Mutations in a minibinder designed against the RelE toxin

The target is the RelE toxin of the RelE/RelB toxin-antitoxin system from Bacillota.

Target sequence: MLSRTFIEVPLFTKRWKEIGLTDEELTALQLLLLKDPQSGPVMEGTGGIRKVRFPLENKGKSGSVRVCYTDFEEYEVIYLITAFTKDEQDNLTQNEKQMLKKLVKSLKDEAAKNRRDKS

Starting binder: LVVTSIEIDEDDNVKIIKEVITDLSEPERIVMYALSLIGVYVLNPDFKGKTPEQLAEMYFGDEAEKVVKRMYEILA

Predicted starting complex, target first:
Amino acid sequence: MLSRTFIEVPLFTKRWKEIGLTDEELTALQLLLLKDPQSGPVMEGTGGIRKVRFPLENKGKSGSVRVCYTDFEEYEVIYLITAFTKDEQDNLTQNEKQMLKKLVKSLKDEAAKNRRDKS
Amino acid sequence: LVVTSIEIDEDDNVKIIKEVITDLSEPERIVMYALSLIGVYVLNPDFKGKTPEQLAEMYFGDEAEKVVKRMYEILA
Repeated sequence: MLSRTFIEVPLFTKRWKEIGLTDEELTALQLLLLKDPQSGPVMEGTGGIRKVRFPLENKGKSGSVRVCYTDFEEYEVIYLITAFTKDEQDNLTQNEKQMLKKLVKSLKDEAAKNRRDKS
Repeated sequence: LVVTSIEIDEDDNVKIIKEVITDLSEPERIVMYALSLIGVYVLNPDFKGKTPEQLAEMYFGDEAEKVVKRMYEILA
């Protein structure tokens, strides 16, 4: 049995539409991640932000979209953070990695509080 | 806030529940928003001409001030 809850930040939802993607494509992404949450490798030094390439082969679109997400496996929750079309942000500075790492840790801490209280 | 729960059971049946909610705990929501601001600011060059404060106002409305404040607390 596989289960995940996908939480879309309003920024992710808006970006998805701005790129021209539909609910059908979002469902396909969510099923891909449900079946293989580690499909996107962790971006080194970020404390757990993953980036997956989602191919765009339908309706005259070519290339791929990158989706940044976190997977907190013990809580079965995936946060969909942002999406963007092909670009070259492959080299984060150490400062940028530290900022993301601090924020990921804080999010995991808050998620843990909400789940412990619900048990 | 859009939340989708997806389950695949032992028989490969897929159950999808999609909700628009506002009742995720405020602390988790605000930190999630702060992470997305920095993620976009750092990871997406299309937004490099904007400050985190400007992006927060664009996407989070009356919560923008809380998000930015929390972001700086975490990054300090």

Every structure and outcome described here comes from computational prediction, and none has been measured in a laboratory.

Round 1 combines V31K and M32W in the binder's first helix with F47M in a loop, and predicted affinity increases greatly. Lys31 trades valine's nonpolar contacts for a salt bridge to the target's Glu110, despite the like-charged Lys113 nearby. Trp32 gives up target Ile7 but keeps Val9 and Tyr79 and adds Pro10, Leu107 and Glu110, so its broad ring plausibly covers this surface better. Met47 meets target Arg15 as phenylalanine did. The three mutations cannot be credited separately, and all enter the template, the best design so far.

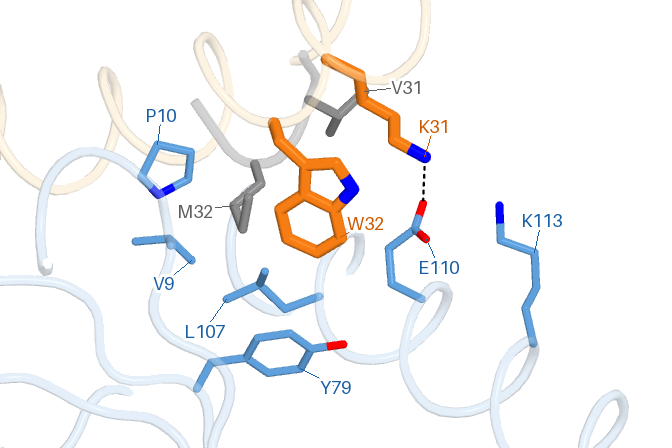
M32W and V31K near target Val9, Pro10, Tyr79, Leu107, Glu110 and Lys113, with the old binder overlaid on the new pose, old side chains gray, new ones orange and target residues blue. The close-ups each come from a single predicted structure, whose polar contacts are dashed; the text counts only contacts that most of the models share.

Round 2 makes V40L and L43Y in the first helix and A76I at the C-terminus, and the modelled interface deteriorates. Leu40 reaches target Arg15, and Ile76 preserves a backbone hydrogen bond to target Lys102. Tyr43 forms hydrogen bonds with the target's Lys51 and Asp90 but leaves Ile49 and Leu100, perhaps a poor exchange for hydrophobic packing. The template stands.

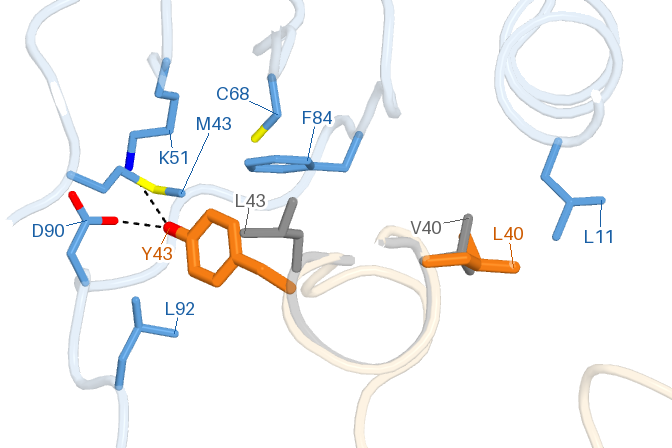
L43Y and V40L among target Leu11, Met43, Lys51, Cys68, Phe84, Asp90 and Leu92.

Round 3 tests V40L alone, which comes out ahead in the prediction. The longer side chain keeps the target's Leu11 and extends to Arg15, probably lying against its aliphatic stem. Leu40 joins the template, and the preceding loss now points to L43Y, A76I or both.

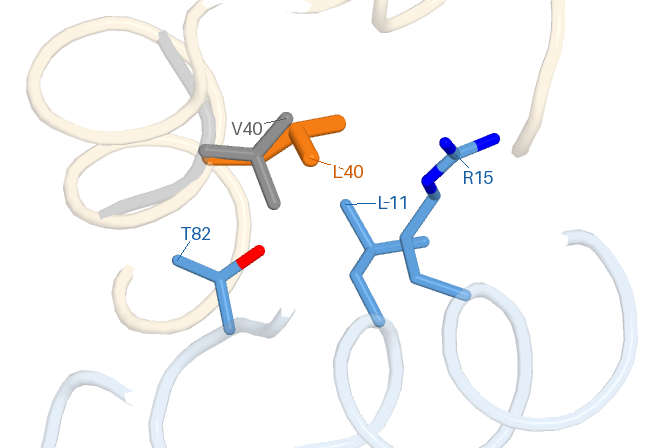
V40L with target Leu11, Arg15 and Thr82.

Round 4 brings G39Q and V42L to the first helix and P45D to the following loop, for a large predicted loss. Leu42 retains valine's partners. Gln39 puts a side chain against target Ile81, where there may be little room. Asp45 abandons proline's contacts with target Phe84 and Lys86 and, although hydrogen-bonded to Gln89, lies near the acidic Glu88. Either crowding or repulsion could be responsible.

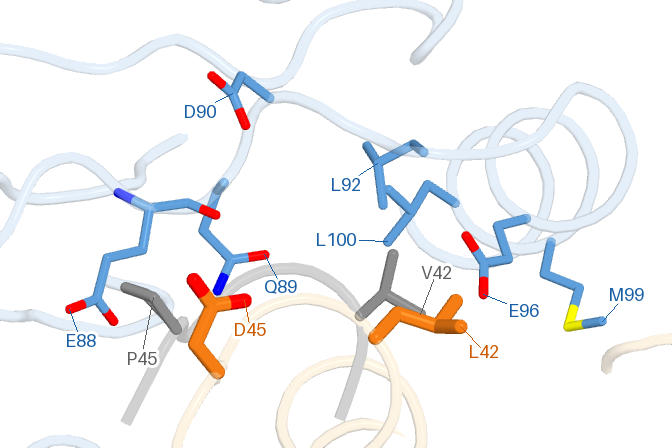
V42L and P45D near target Glu88, Gln89, Glu96, Met99 and Leu100.

In round 5, V2I in the first strand, I38L in the first helix and N44Y in the loop are predicted to destabilize the complex severely. Ile2 behaves like valine, and Leu38 adds target Met99. Tyr44 exchanges asparagine's hydrogen bonds to target Thr82 and the Ala83 backbone for one to Arg15, which the binder's Met47 no longer touches. Disrupted anchoring of the loop is a likely cause.

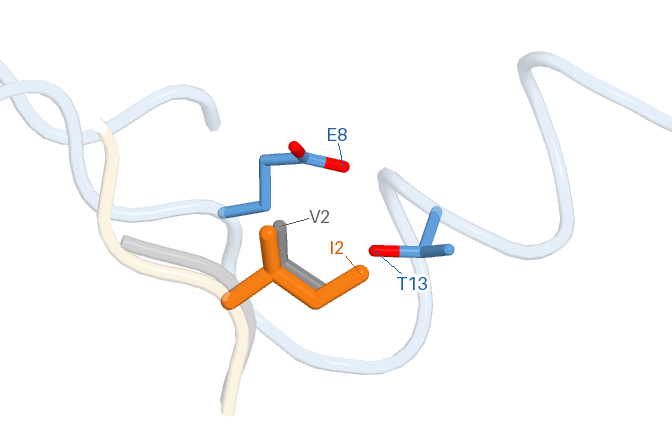
V2I beside target Glu8 and Thr13.

Round 6 pairs E10Q in a loop with L37Y in the first helix, and predicted affinity decreases sharply. Position 10 has little contact in either form. Tyr37 rests on target Leu11, while the binder's Leu40, Tyr41 and Asn44 lose their links to target Arg15, Met99 and Ala83, respectively. The bulky ring may nudge the helix out of place.

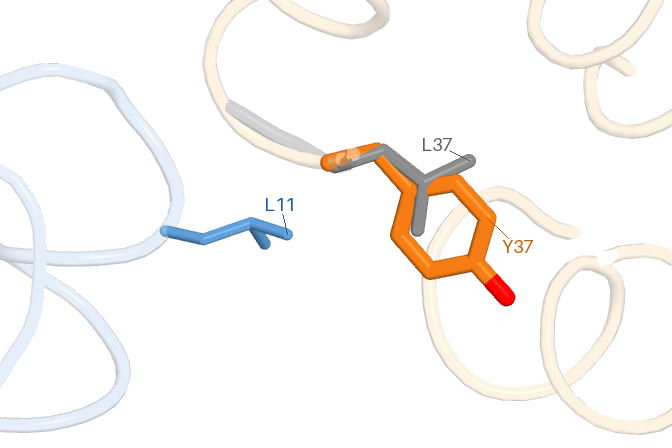
L37Y beside target Leu11.

Round 7 combines V2I with the loop mutation D46E and leaves predicted affinity essentially unchanged. Glu46 keeps the salt bridge to target Arg15, loses that to Lys86, and gains hydrogen bonds to Thr85 and contact with Phe84. These exchanges may cancel, and neither mutation is kept.

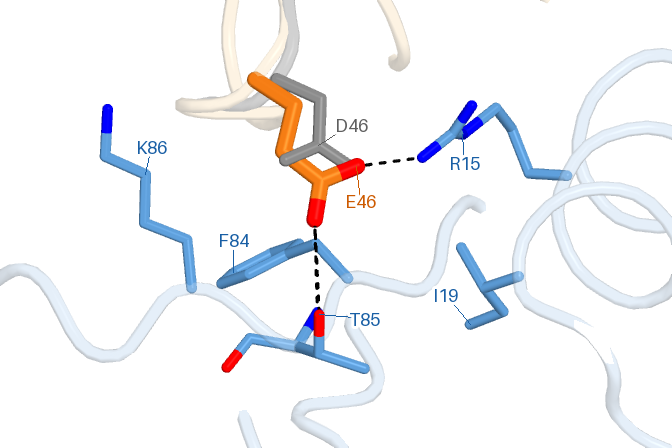
D46E with target Arg15, Phe84, Thr85 and Lys86.

Round 8 introduces S5N in the first strand, with no appreciable predicted effect. Asparagine preserves serine's hydrogen bond to target Thr5 and adds some packing there, apparently too little to matter.

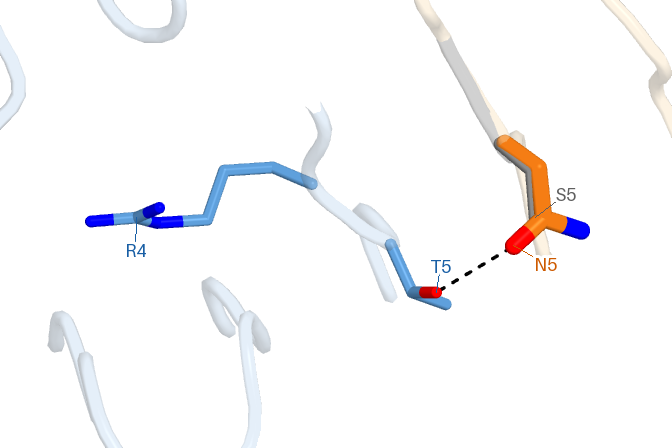
S5N alongside target Arg4 and Thr5.

Round 9 joins V2I and S5N and comes out level with the template. Asn5 again meets target Thr5, while Ile2 maintains the main-chain pairing with target Glu8. Because that bond involves no side chain, a similar β-branched residue can presumably serve equally well.

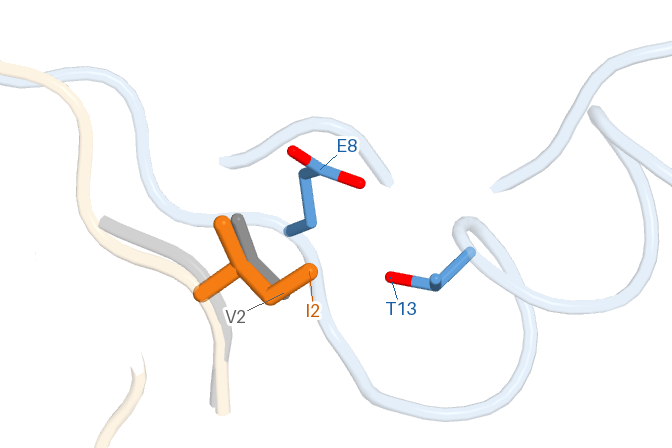
V2I near target Glu8 and Thr13.

Round 10 shortens two leucines, through L43V in the first helix and L75V in the third, and comes out behind in the prediction. Val43 picks up target Thr82 but no longer reaches Met43 or Ile49. Val75 keeps target Met99 but loses both packing and a backbone hydrogen bond with Lys102. Leucine's length seems useful at one or both sites.

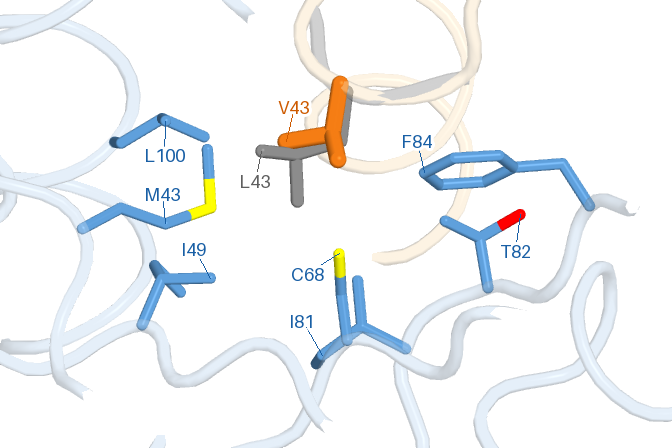
L43V among target Met43, Ile49, Cys68, Thr82 and Leu100.

Round 11 places S36K in the first helix, and the modelled interface deteriorates markedly. Ser36 nestles against the target's Val9, Pro10 and Leu11 and hydrogen-bonds to the Leu11 backbone. Lysine loses that bond and the Val9 contact, and the binder's Tyr33, Leu40 and Leu43 also shed contacts. The site appears too tight for a long, charged side chain.

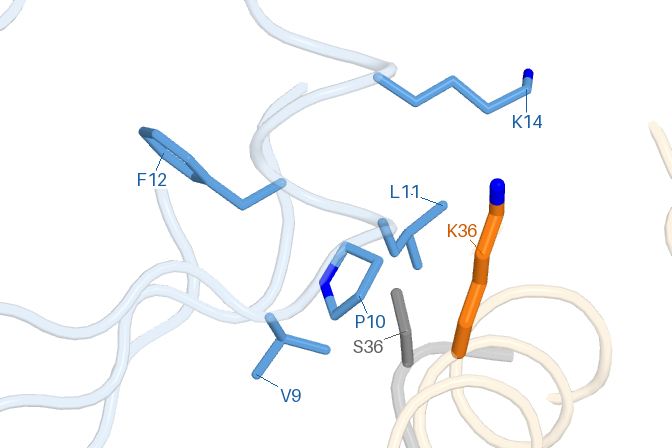
S36K with target Val9, Pro10, Leu11, Phe12 and Lys14.

Round 12 makes V3I in the first strand and A76E at the C-terminus, and predicted affinity holds steady. Ile3 still lies against target Ile7, and Glu76 still meets target Lys102 through its own backbone, which may explain why the new charge matters so little.

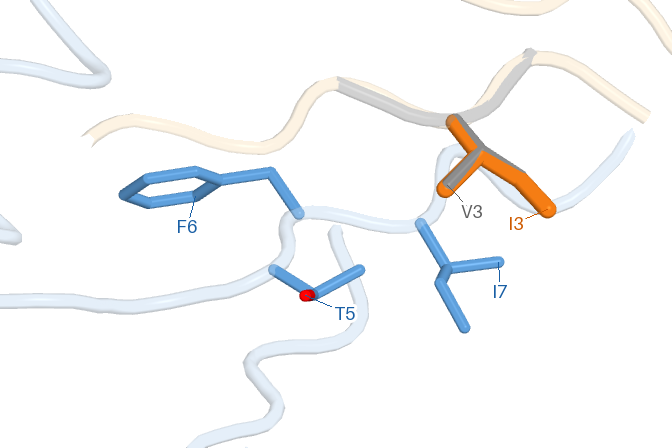
V3I alongside target Thr5, Phe6 and Ile7.

In round 13, E26D in the first helix yields neither a predicted gain nor a loss. The charge is conserved, and neither side chain engages the target consistently.

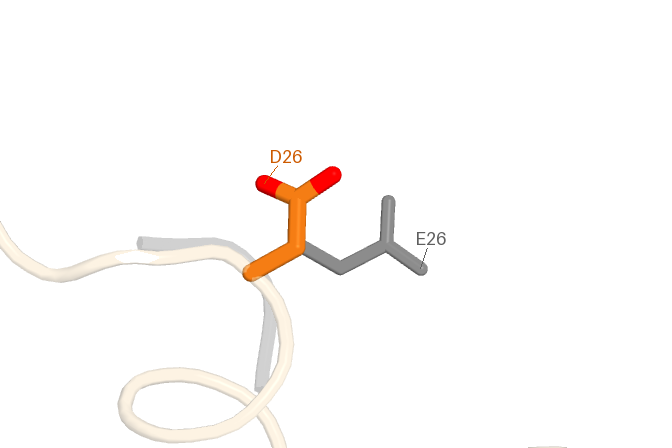
E26D, with no target residue close enough to draw.

Round 14 combines E7D in the first strand, Y59Q in the second helix and I74V in the third, and predicted affinity decreases. Asp7 gains a hydrogen bond to target Ser3, and position 74 stays peripheral. Gln59 hydrogen-bonds to target Lys14 but forfeits tyrosine's packing against Lys14 and Glu18 and its hydrogen bond to Glu18. Losing the ring is the likeliest cost, and the round 3 template remains.

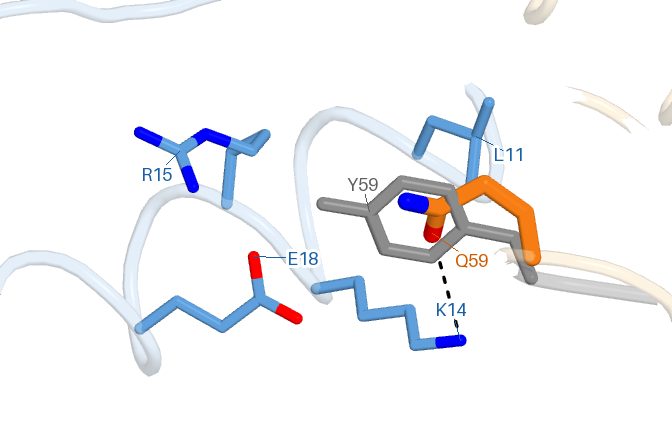
Y59Q facing target Leu11, Lys14, Arg15 and Glu18.

Round 15 pairs S5N with Y33D in the first helix and is predicted to stabilize the complex. Since S5N alone is neutral on this template, Y33D probably makes the difference. The contacts do not readily explain why: Asp33 only grazes target Pro10, on which tyrosine rested. The binder's Leu37 does settle against target Leu11, so removing bulk may help the helix seat itself. Both mutations enter the template.

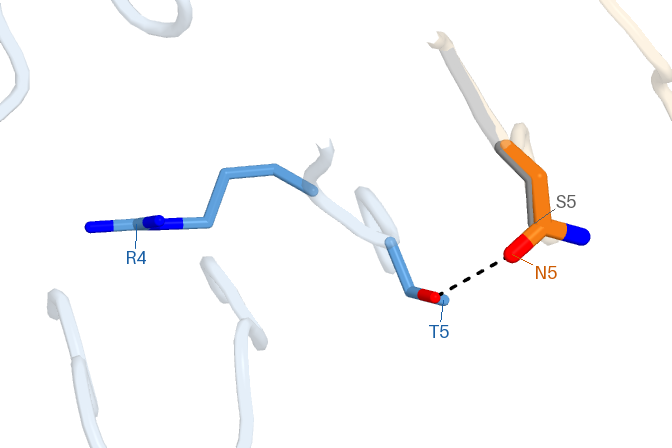
S5N next to target Arg4 and Thr5.

Round 16 makes D33T and L35P in the first helix, giving a predicted loss. Thr33 restores contact with target Pro10, but Pro35 scarcely reaches leucine's partner, target Leu103, and the binder's Trp32 slips off target Val9. Proline lacks a backbone amide hydrogen and may also distort the helix.

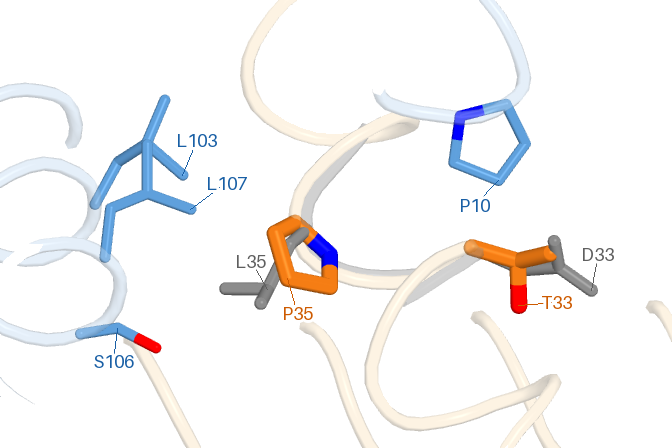
L35P and D33T near target Pro10, Leu103, Ser106 and Leu107.

The best design is that of round 15, carrying S5N, V31K, M32W, Y33D, V40L and F47M. Its interface is confidently modelled, and it comes out far ahead of the start in the prediction.

Final binder: LVVTNIEIDEDDNVKIIKEVITDLSEPERIKWDALSLIGLYVLNPDMKGKTPEQLAEMYFGDEAEKVVKRMYEILA

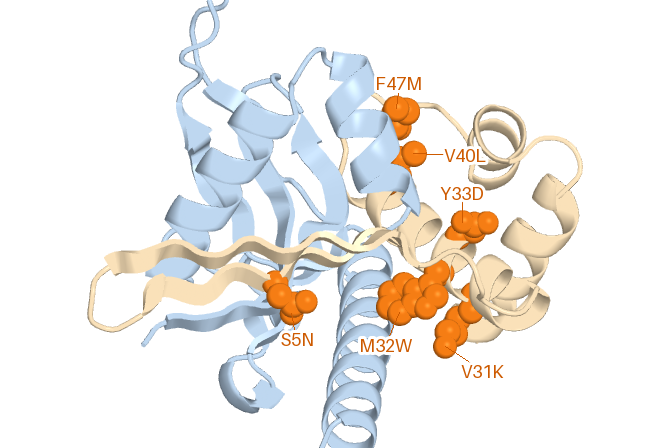
The final complex, with the target pale blue, the binder pale orange and side chains that differ from the start as orange spheres.

The predictions favor a binder whose strand pairs, through the backbone of positions 2, 4, 6 and 8, with the target's Glu8, Phe6, Arg4 and Leu2. Conservative mutations at binder positions 2, 3 and 5 change little. The first helix is more discriminating. It does best with a small hydrogen-bonding serine at 36, a leucine at 40 that spans target Leu11 and Arg15, and probably aspartate over tyrosine at 33. Combined mutations, which are weaker evidence, support a positive charge at 31 facing target Glu110, a broad aromatic at 32, leucines at 35, 43 and 75, and the binder's Asn44, Pro45 and Tyr59. The predictions argue most directly against lysine at 36. More tentatively, they disfavor added bulk at 37, 39 and 44, either tyrosine or valine at 43, an acid at 45, and proline within the helix at 35.